Mutating a minibinder against the sulfurtransferase subunit TusB

A tyrosine, with its broad aromatic ring and polar hydroxyl, sits among leucines and glutamates on a helical surface of TusB, a subunit of a bacterial sulfurtransferase complex. This surface is the site for a helical minibinder of 90 residues. All structures and outcomes here are computed, and none has been checked by experiment.

Target sequence: MKTLYVVSRTPFLRKEFKTNIALADSGDAVVFIQDGVLVATRIPEDMENLIENAKNKGVKFYLLKEDLEARGLKKNWMEVVDYEGFLELLLEYERAVN

Starting binder sequence: PSPAERARQLRQIKRVLRVVLRRAKRRGLSGPEAIRSLPEAFQQVFNLVADEFIRALASEDEDAGVEALARTILNNPEARRRLFSVAGLQ

Structure prediction before any mutation:
Amino acid sequence: MKTLYVVSRTPFLRKEFKTNIALADSGDAVVFIQDGVLVATRIPEDMENLIENAKNKGVKFYLLKEDLEARGLKKNWMEVVDYEGFLELLLEYERAVN
Amino acid sequence: PSPAERARQLRQIKRVLRVVLRRAKRRGLSGPEAIRSLPEAFQQVFNLVADEFIRALASEDEDAGVEALARTILNNPEARRRLFSVAGLQ
Repeated sequence: MKTLYVVSRTPFLRKEFKTNIALADSGDAVVFIQDGVLVATRIPEDMENLIENAKNKGVKFYLLKEDLEARGLKKNWMEVVDYEGFLELLLEYERAVN
Repeated sequence: PSPAERARQLRQIKRVLRVVLRRAKRRGLSGPEAIRSLPEAFQQVFNLVADEFIRALASEDEDAGVEALARTILNNPEARRRLFSVAGLQ
């Protein structure tokens, strides 16, 4: 099942994101919104291997532009989508999980 | 909710509707087909306002169709709550 994982909480305090990333498989994606975009400042050490494994499976990673801008943050290596692009992701994936 | 908050919600709903309706038009879908093509969570929203969705998709005036459908959703608390949840709105 093609799943979009929506991460809205800071990755520095919330453990459910680590579980979700570990479950992601080929054809899935992860999008960081709201405080989740703090991942652009630094990937937590305990998530580095999870993210690398997901990338190797072909999982795509996205940051919401509006939430980066609201926080004065620059993107990292992840792809940036605006809100309309985020909506397109929500419509293209079979389900979204928060 | 204040008039300012209702105006904000209306703008947010319109942003979502433009994406959904333009996607359906690009794909050549009829109203019922357009709803069925969406993820289940979005179907649950648009099934609550299906007649208005069909009219908006068929409208030659996009802005008028989006406005009418958005107001219908805004005035349907269940549709509004579901849309805000599934579309990641606050």

At the start, Val16, Val19 and Val20 of binder helix 1 lie along target Tyr83, Leu87 and Leu91, while binder Arg15, Arg23 and Arg26 pair with nearby target glutamates. Binder Pro39 and Phe42 gather around target Leu91, and binder Ala87 and Leu89 meet target Tyr83. Each mutation is made in the working design, the best so far, and compared with it.

1. A41H, in binder helix 3, lowers predicted affinity. Neither the alanine nor the larger histidine holds a lasting contact with the target, so the contacts do not explain the loss. Ala41 stays.

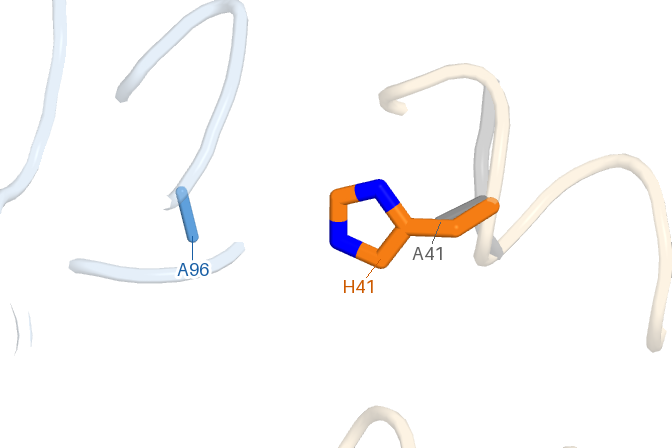
A41H near target Ala96, with the old side chain in gray, the new one in orange and the target in blue. In every panel, a dashed line is a polar contact in that particular model; the description keeps to bonds found in a majority of the models.

2. With V16R in helix 1, predicted affinity is lower. The valine rests against target Tyr83 and Leu87; arginine keeps the Leu87 contact and hydrogen bonds to Tyr83. Binder Leu89 gains contact with target Leu87 and Leu90, but binder Arg15 loses its salt bridge to target Glu84, and binder Ala87 its backbone hydrogen bond to Tyr83. A long, charged side chain probably unsettles this nonpolar patch, and Val16 is retained.

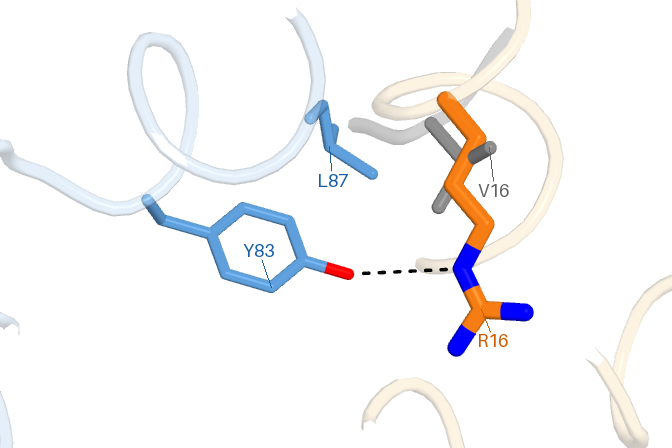
V16R beside target Tyr83 and Leu87.

3. L89Q, in the binder's terminal loop, leaves predicted affinity about the same. Leucine lies against target Tyr83, which the polar glutamine only grazes. Binder Val16 also parts from Tyr83, and binder Arg15 from target Glu66, suggesting that these contacts are dispensable here. The mutation is not kept.

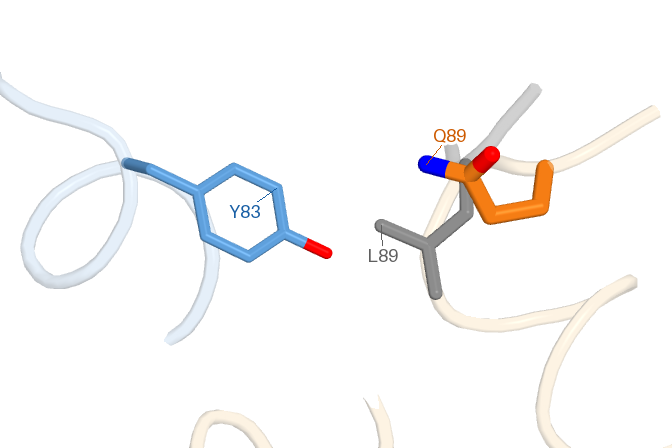
L89Q next to target Tyr83.

4. Predicted affinity is far lower with P39F, in the loop before helix 3. Proline sits against target Leu91, whereas phenylalanine meets target Leu90 and Ala96, and the salt bridge from binder Arg15 to target Glu84 disappears. The loop may need proline's compact shape and restricted backbone more than extra hydrophobic surface. Pro39 stays.

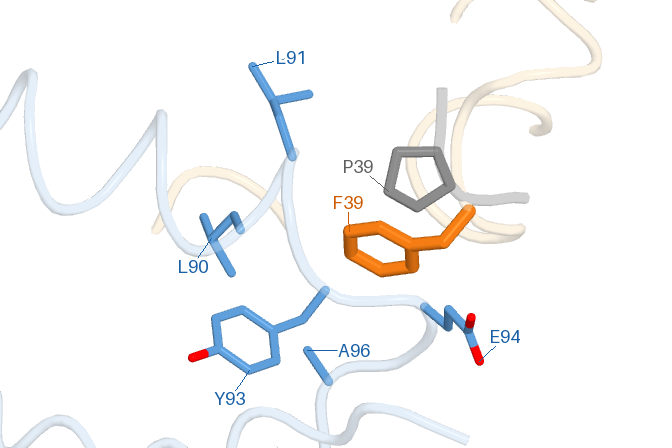
P39F among target Leu90, Leu91, Tyr93, Glu94 and Ala96.

5. R23H, in helix 1, raises predicted affinity. Histidine preserves the arginine's contact with target Leu91 but gives up its salt bridge to target Glu92, and binder Arg15 loses its bridge to target Glu84. No new contact accounts for the gain, although a shorter, less flexible side chain may cover the leucine at a smaller entropic cost. This becomes the working design.

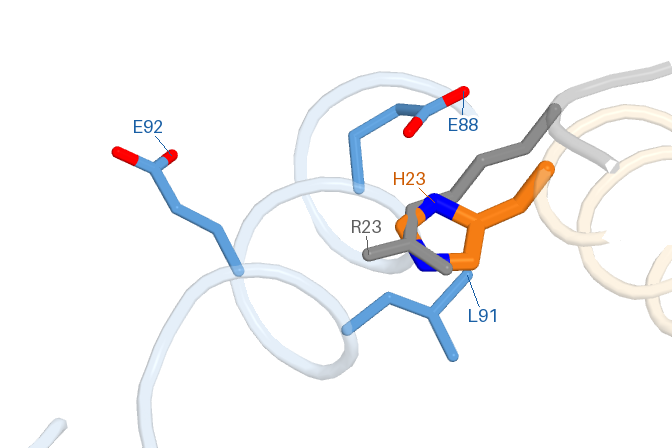
R23H with target Glu88, Leu91 and Glu92.

6. R15K, also in helix 1, makes little difference to predicted affinity. Lysine leans on target Tyr83 as arginine does, but lacks the salt bridge to target Glu66. As in design 3, that bridge seems to contribute little, as is common for ion pairs open to water. Arg15 is retained.

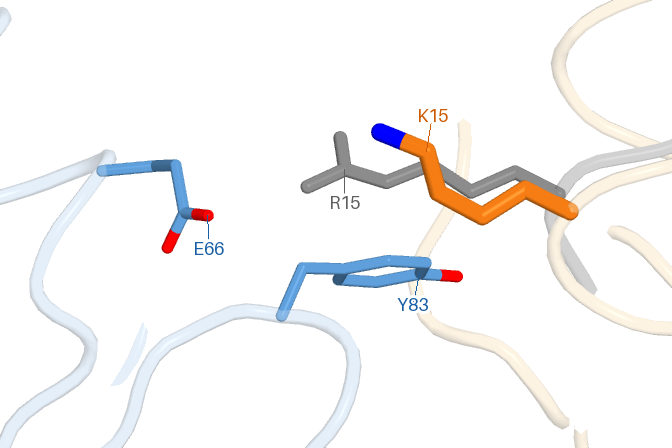
R15K with target Glu66 and Tyr83.

7. At the binder's last residue, Q90R leaves predicted affinity essentially unchanged. Glutamine only brushes target Gln34, and arginine finds no stable partner, so there appears to be little to lose or gain. The working design keeps Gln90.

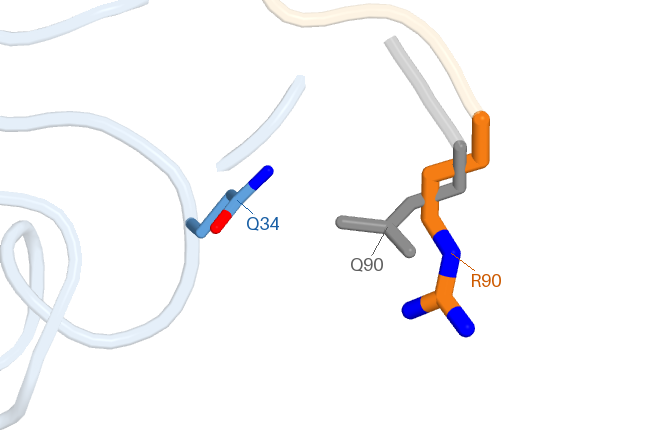
Q90R near target Gln34.

8. Predicted affinity holds level with V16I in helix 1. Isoleucine maintains the valine's contact with target Leu87, though not that with Tyr83. Set beside design 2, this suggests that the position accepts a slightly larger branched hydrocarbon more readily than a long, charged group. Val16 stays.

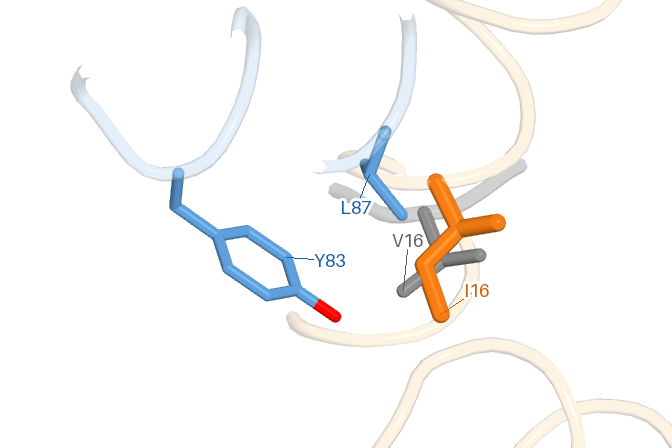
V16I beside target Tyr83 and Leu87.

9. The loop mutation P39E gives lower predicted affinity. The proline's close fit against target Leu91 is replaced by glancing contacts with target Leu90 and the stretch from Tyr93 to Ala96. Both an aromatic and an acidic replacement have now lost the Leu91 contact and fared worse, which points to a role for proline's shape. Pro39 is again retained.

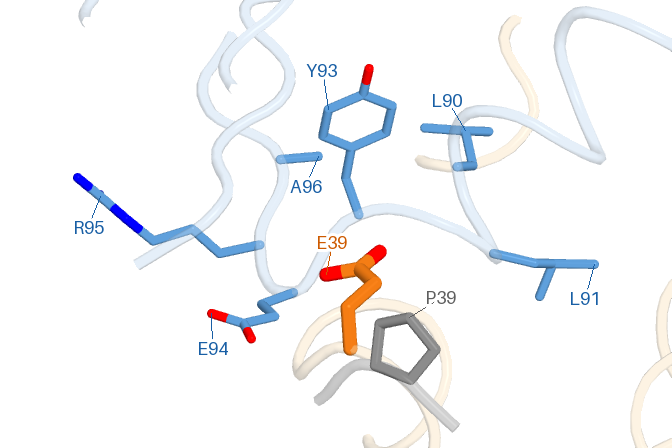
P39E with target Leu90, Leu91 and Tyr93 through Ala96.

10. A41H, made this time in the design carrying His23, gives higher predicted affinity. Where alanine has no lasting contact, histidine hydrogen bonds to the backbone of target Leu90 and Ala96 and nestles against Leu90, Arg95 and Ala96. Its flat ring with polar nitrogens suits a place offering both nonpolar surface and available backbone groups. Nearby, binder Pro39 gains contact with target Glu94, and binder Glu40 forms a main-chain hydrogen bond with the same residue. These gains seem to outweigh losses on helix 1, where Val19 leaves target Glu84 and Glu88, and Arg26 loses its salt bridge to Glu88. Only R23H distinguishes this sequence from design 1, so the effect of His41 depends on position 23, perhaps through a shift in how the binder sits. The working design now carries R23H+A41H.

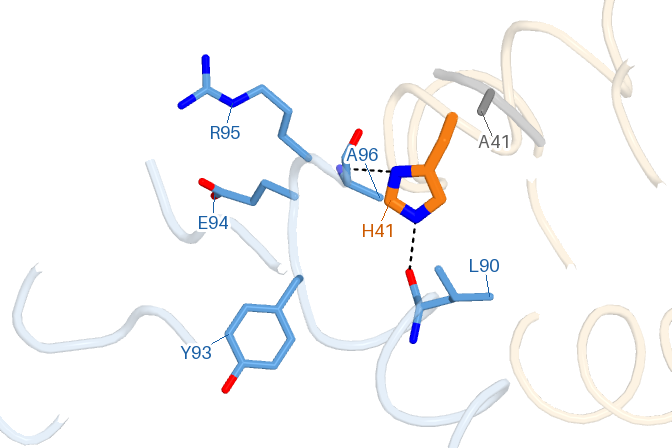
A41H with target Leu90 and Tyr93 through Ala96.

11. In helix 6, A87F lowers predicted affinity sharply. Phenylalanine reaches target Leu90, but the backbone hydrogen bond that alanine makes to target Tyr83 is lost. A small side chain probably lets the main chain approach the tyrosine, and a bulky ring holds it away. Ala87 stays.

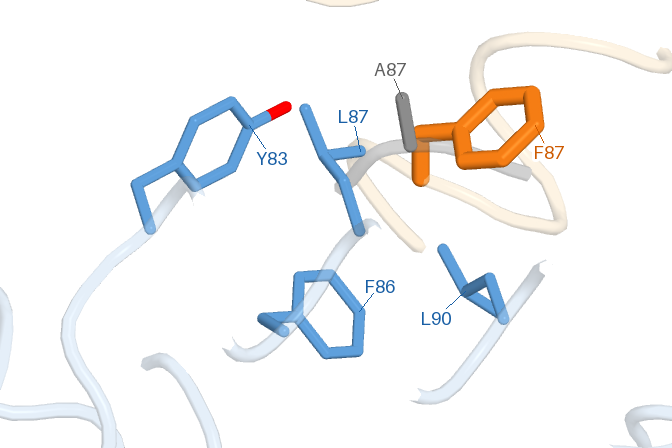
A87F among target Tyr83, Phe86, Leu87 and Leu90.

12. Predicted affinity falls with L89F in the terminal loop. In this working design leucine only skims target Tyr83, while phenylalanine settles against it. The closer contact does not explain the decline, and it shows that added packing need not improve a design. Leu89 is retained.

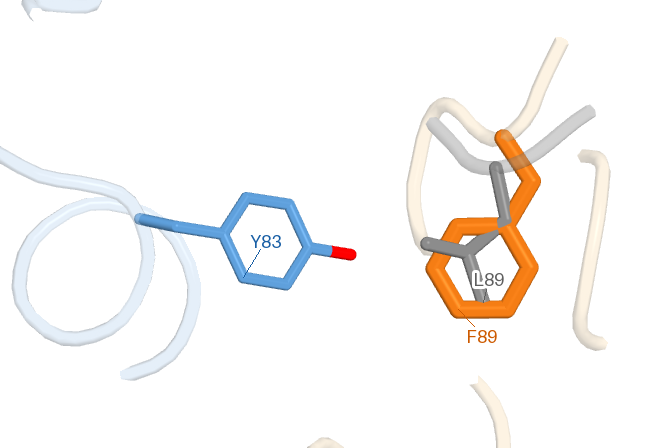
L89F next to target Tyr83.

13. S85D, in helix 6, has no clear effect on predicted affinity. Serine and aspartate alike make only marginal contact with target Asn98. The salt bridge between binder Arg26 and target Glu88 returns without evident benefit, and the mutation is set aside.

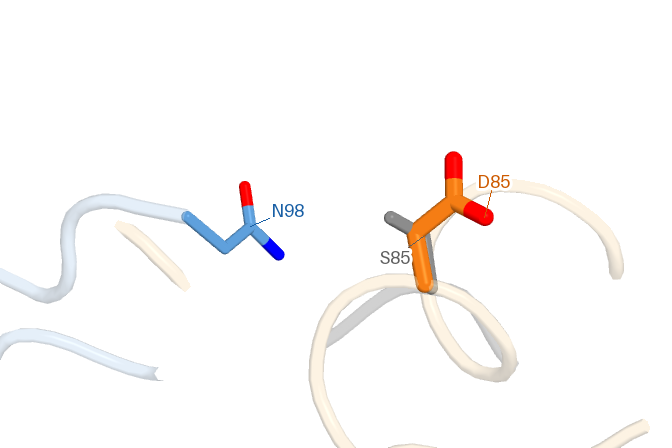
S85D near target Asn98.

14. With N75D in helix 5, predicted affinity is much as before. Neither side chain engages the target steadily, which probably explains why the added charge is tolerated. Binder Arg26 again pairs with target Glu88, to no apparent advantage. Asn75 stays.

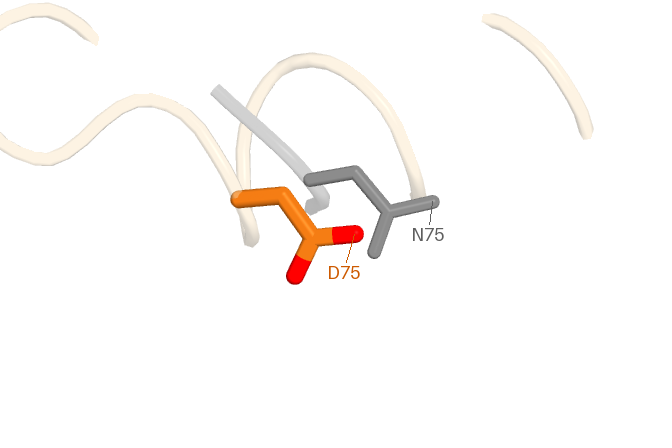
N75D, with no target residue close enough to be drawn.

15. L89N, in the terminal loop, reduces predicted affinity. Asparagine loses even the leucine's faint contact with target Tyr83. Binder Gln12 now lies against that tyrosine and hydrogen bonds to it, and binder Arg26 regains target Glu88, yet these do not compensate. Since both more and less contact from position 89 accompany a loss, and glutamine is neutral in the starting design, the contacts give no simple rule here. Leu89 is kept.

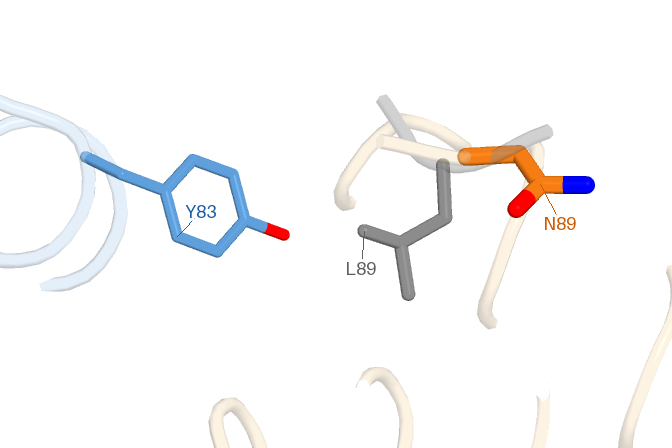
L89N with target Tyr83.

16. E40D, in helix 3, leaves predicted affinity about where it is. The shorter aspartate makes the same main-chain hydrogen bond with target Glu94 as glutamate, consistent with an interaction that uses no side-chain atoms. Glu40 stays.

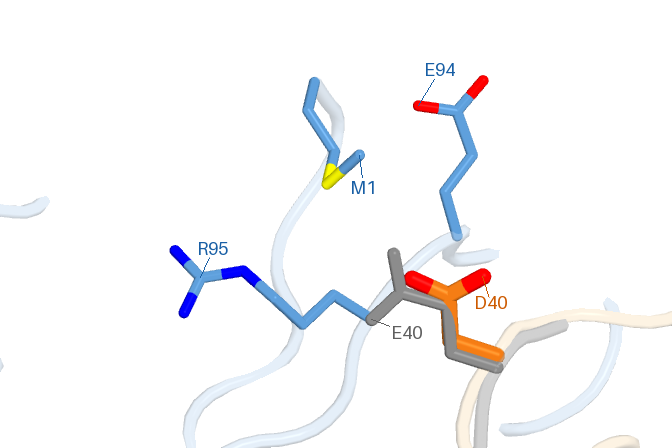
E40D near target Met1, Glu94 and Arg95.

17. Reversing the charge with E40R also leaves predicted affinity about the same. The main-chain hydrogen bond with target Glu94 persists, so neither length nor charge appears to matter much among the side chains tried here. The mutation is not adopted.

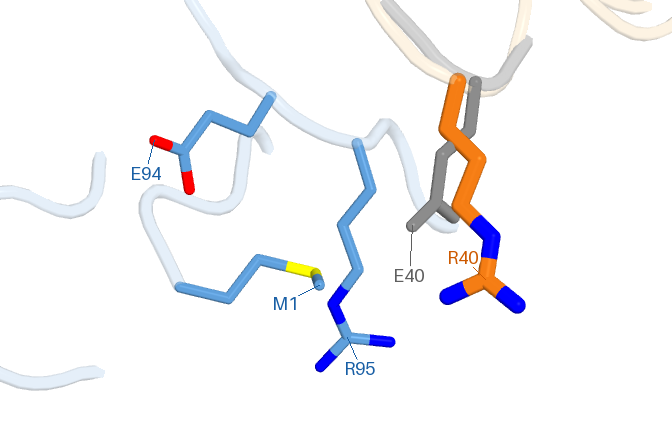
E40R near target Met1, Glu94 and Arg95.

The best design overall is design 10, R23H+A41H. Its predicted affinity is far higher than that of the starting binder, and its interface is modelled with confidence.

Final binder sequence: PSPAERARQLRQIKRVLRVVLRHAKRRGLSGPEAIRSLPEHFQQVFNLVADEFIRALASEDEDAGVEALARTILNNPEARRRLFSVAGLQ

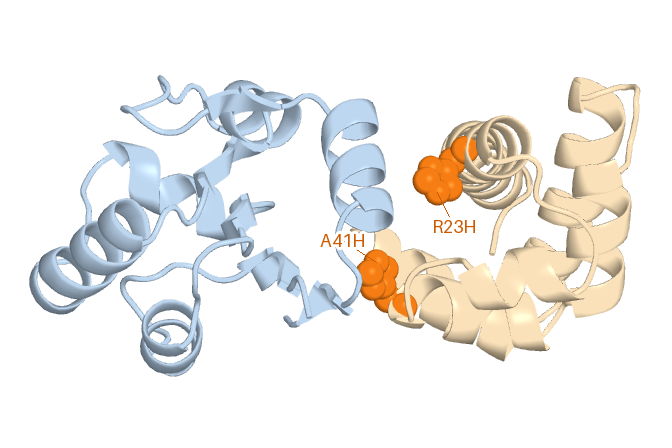
The final complex, with the target in pale blue, the binder in pale orange and the side chains introduced by R23H+A41H as orange spheres.

Against TusB, the predictions favor a binder that covers target Tyr83, Leu87, Leu90 and Leu91 with closely fitting, mostly nonpolar groups. On the binder, this means valine or isoleucine at 16 and proline at 39, supported by Val19, Phe42 and Val86, whose roles are inferred from contacts alone. Arginine or lysine serves at 15, lying against the target tyrosine. Histidine is favored at 23, over target Leu91, and in its company a histidine at 41 extends the interface to target Arg95 and Ala96.

The binder's backbone also takes part, with hydrogen bonds from position 40 to target Glu94, from Ala87 to target Tyr83 and from Gly88 to target Gln34. Position 40 accepts either charge, whereas position 87 appears to need a small side chain. The predictions disfavor arginine at binder position 16, phenylalanine or glutamate at 39, phenylalanine at 87, and phenylalanine or asparagine at 89. Salt bridges to the target's glutamates come and go with no consistent effect on predicted affinity, so a snug fit over its leucines and hydrogen bonds involving the backbone appear to deserve priority.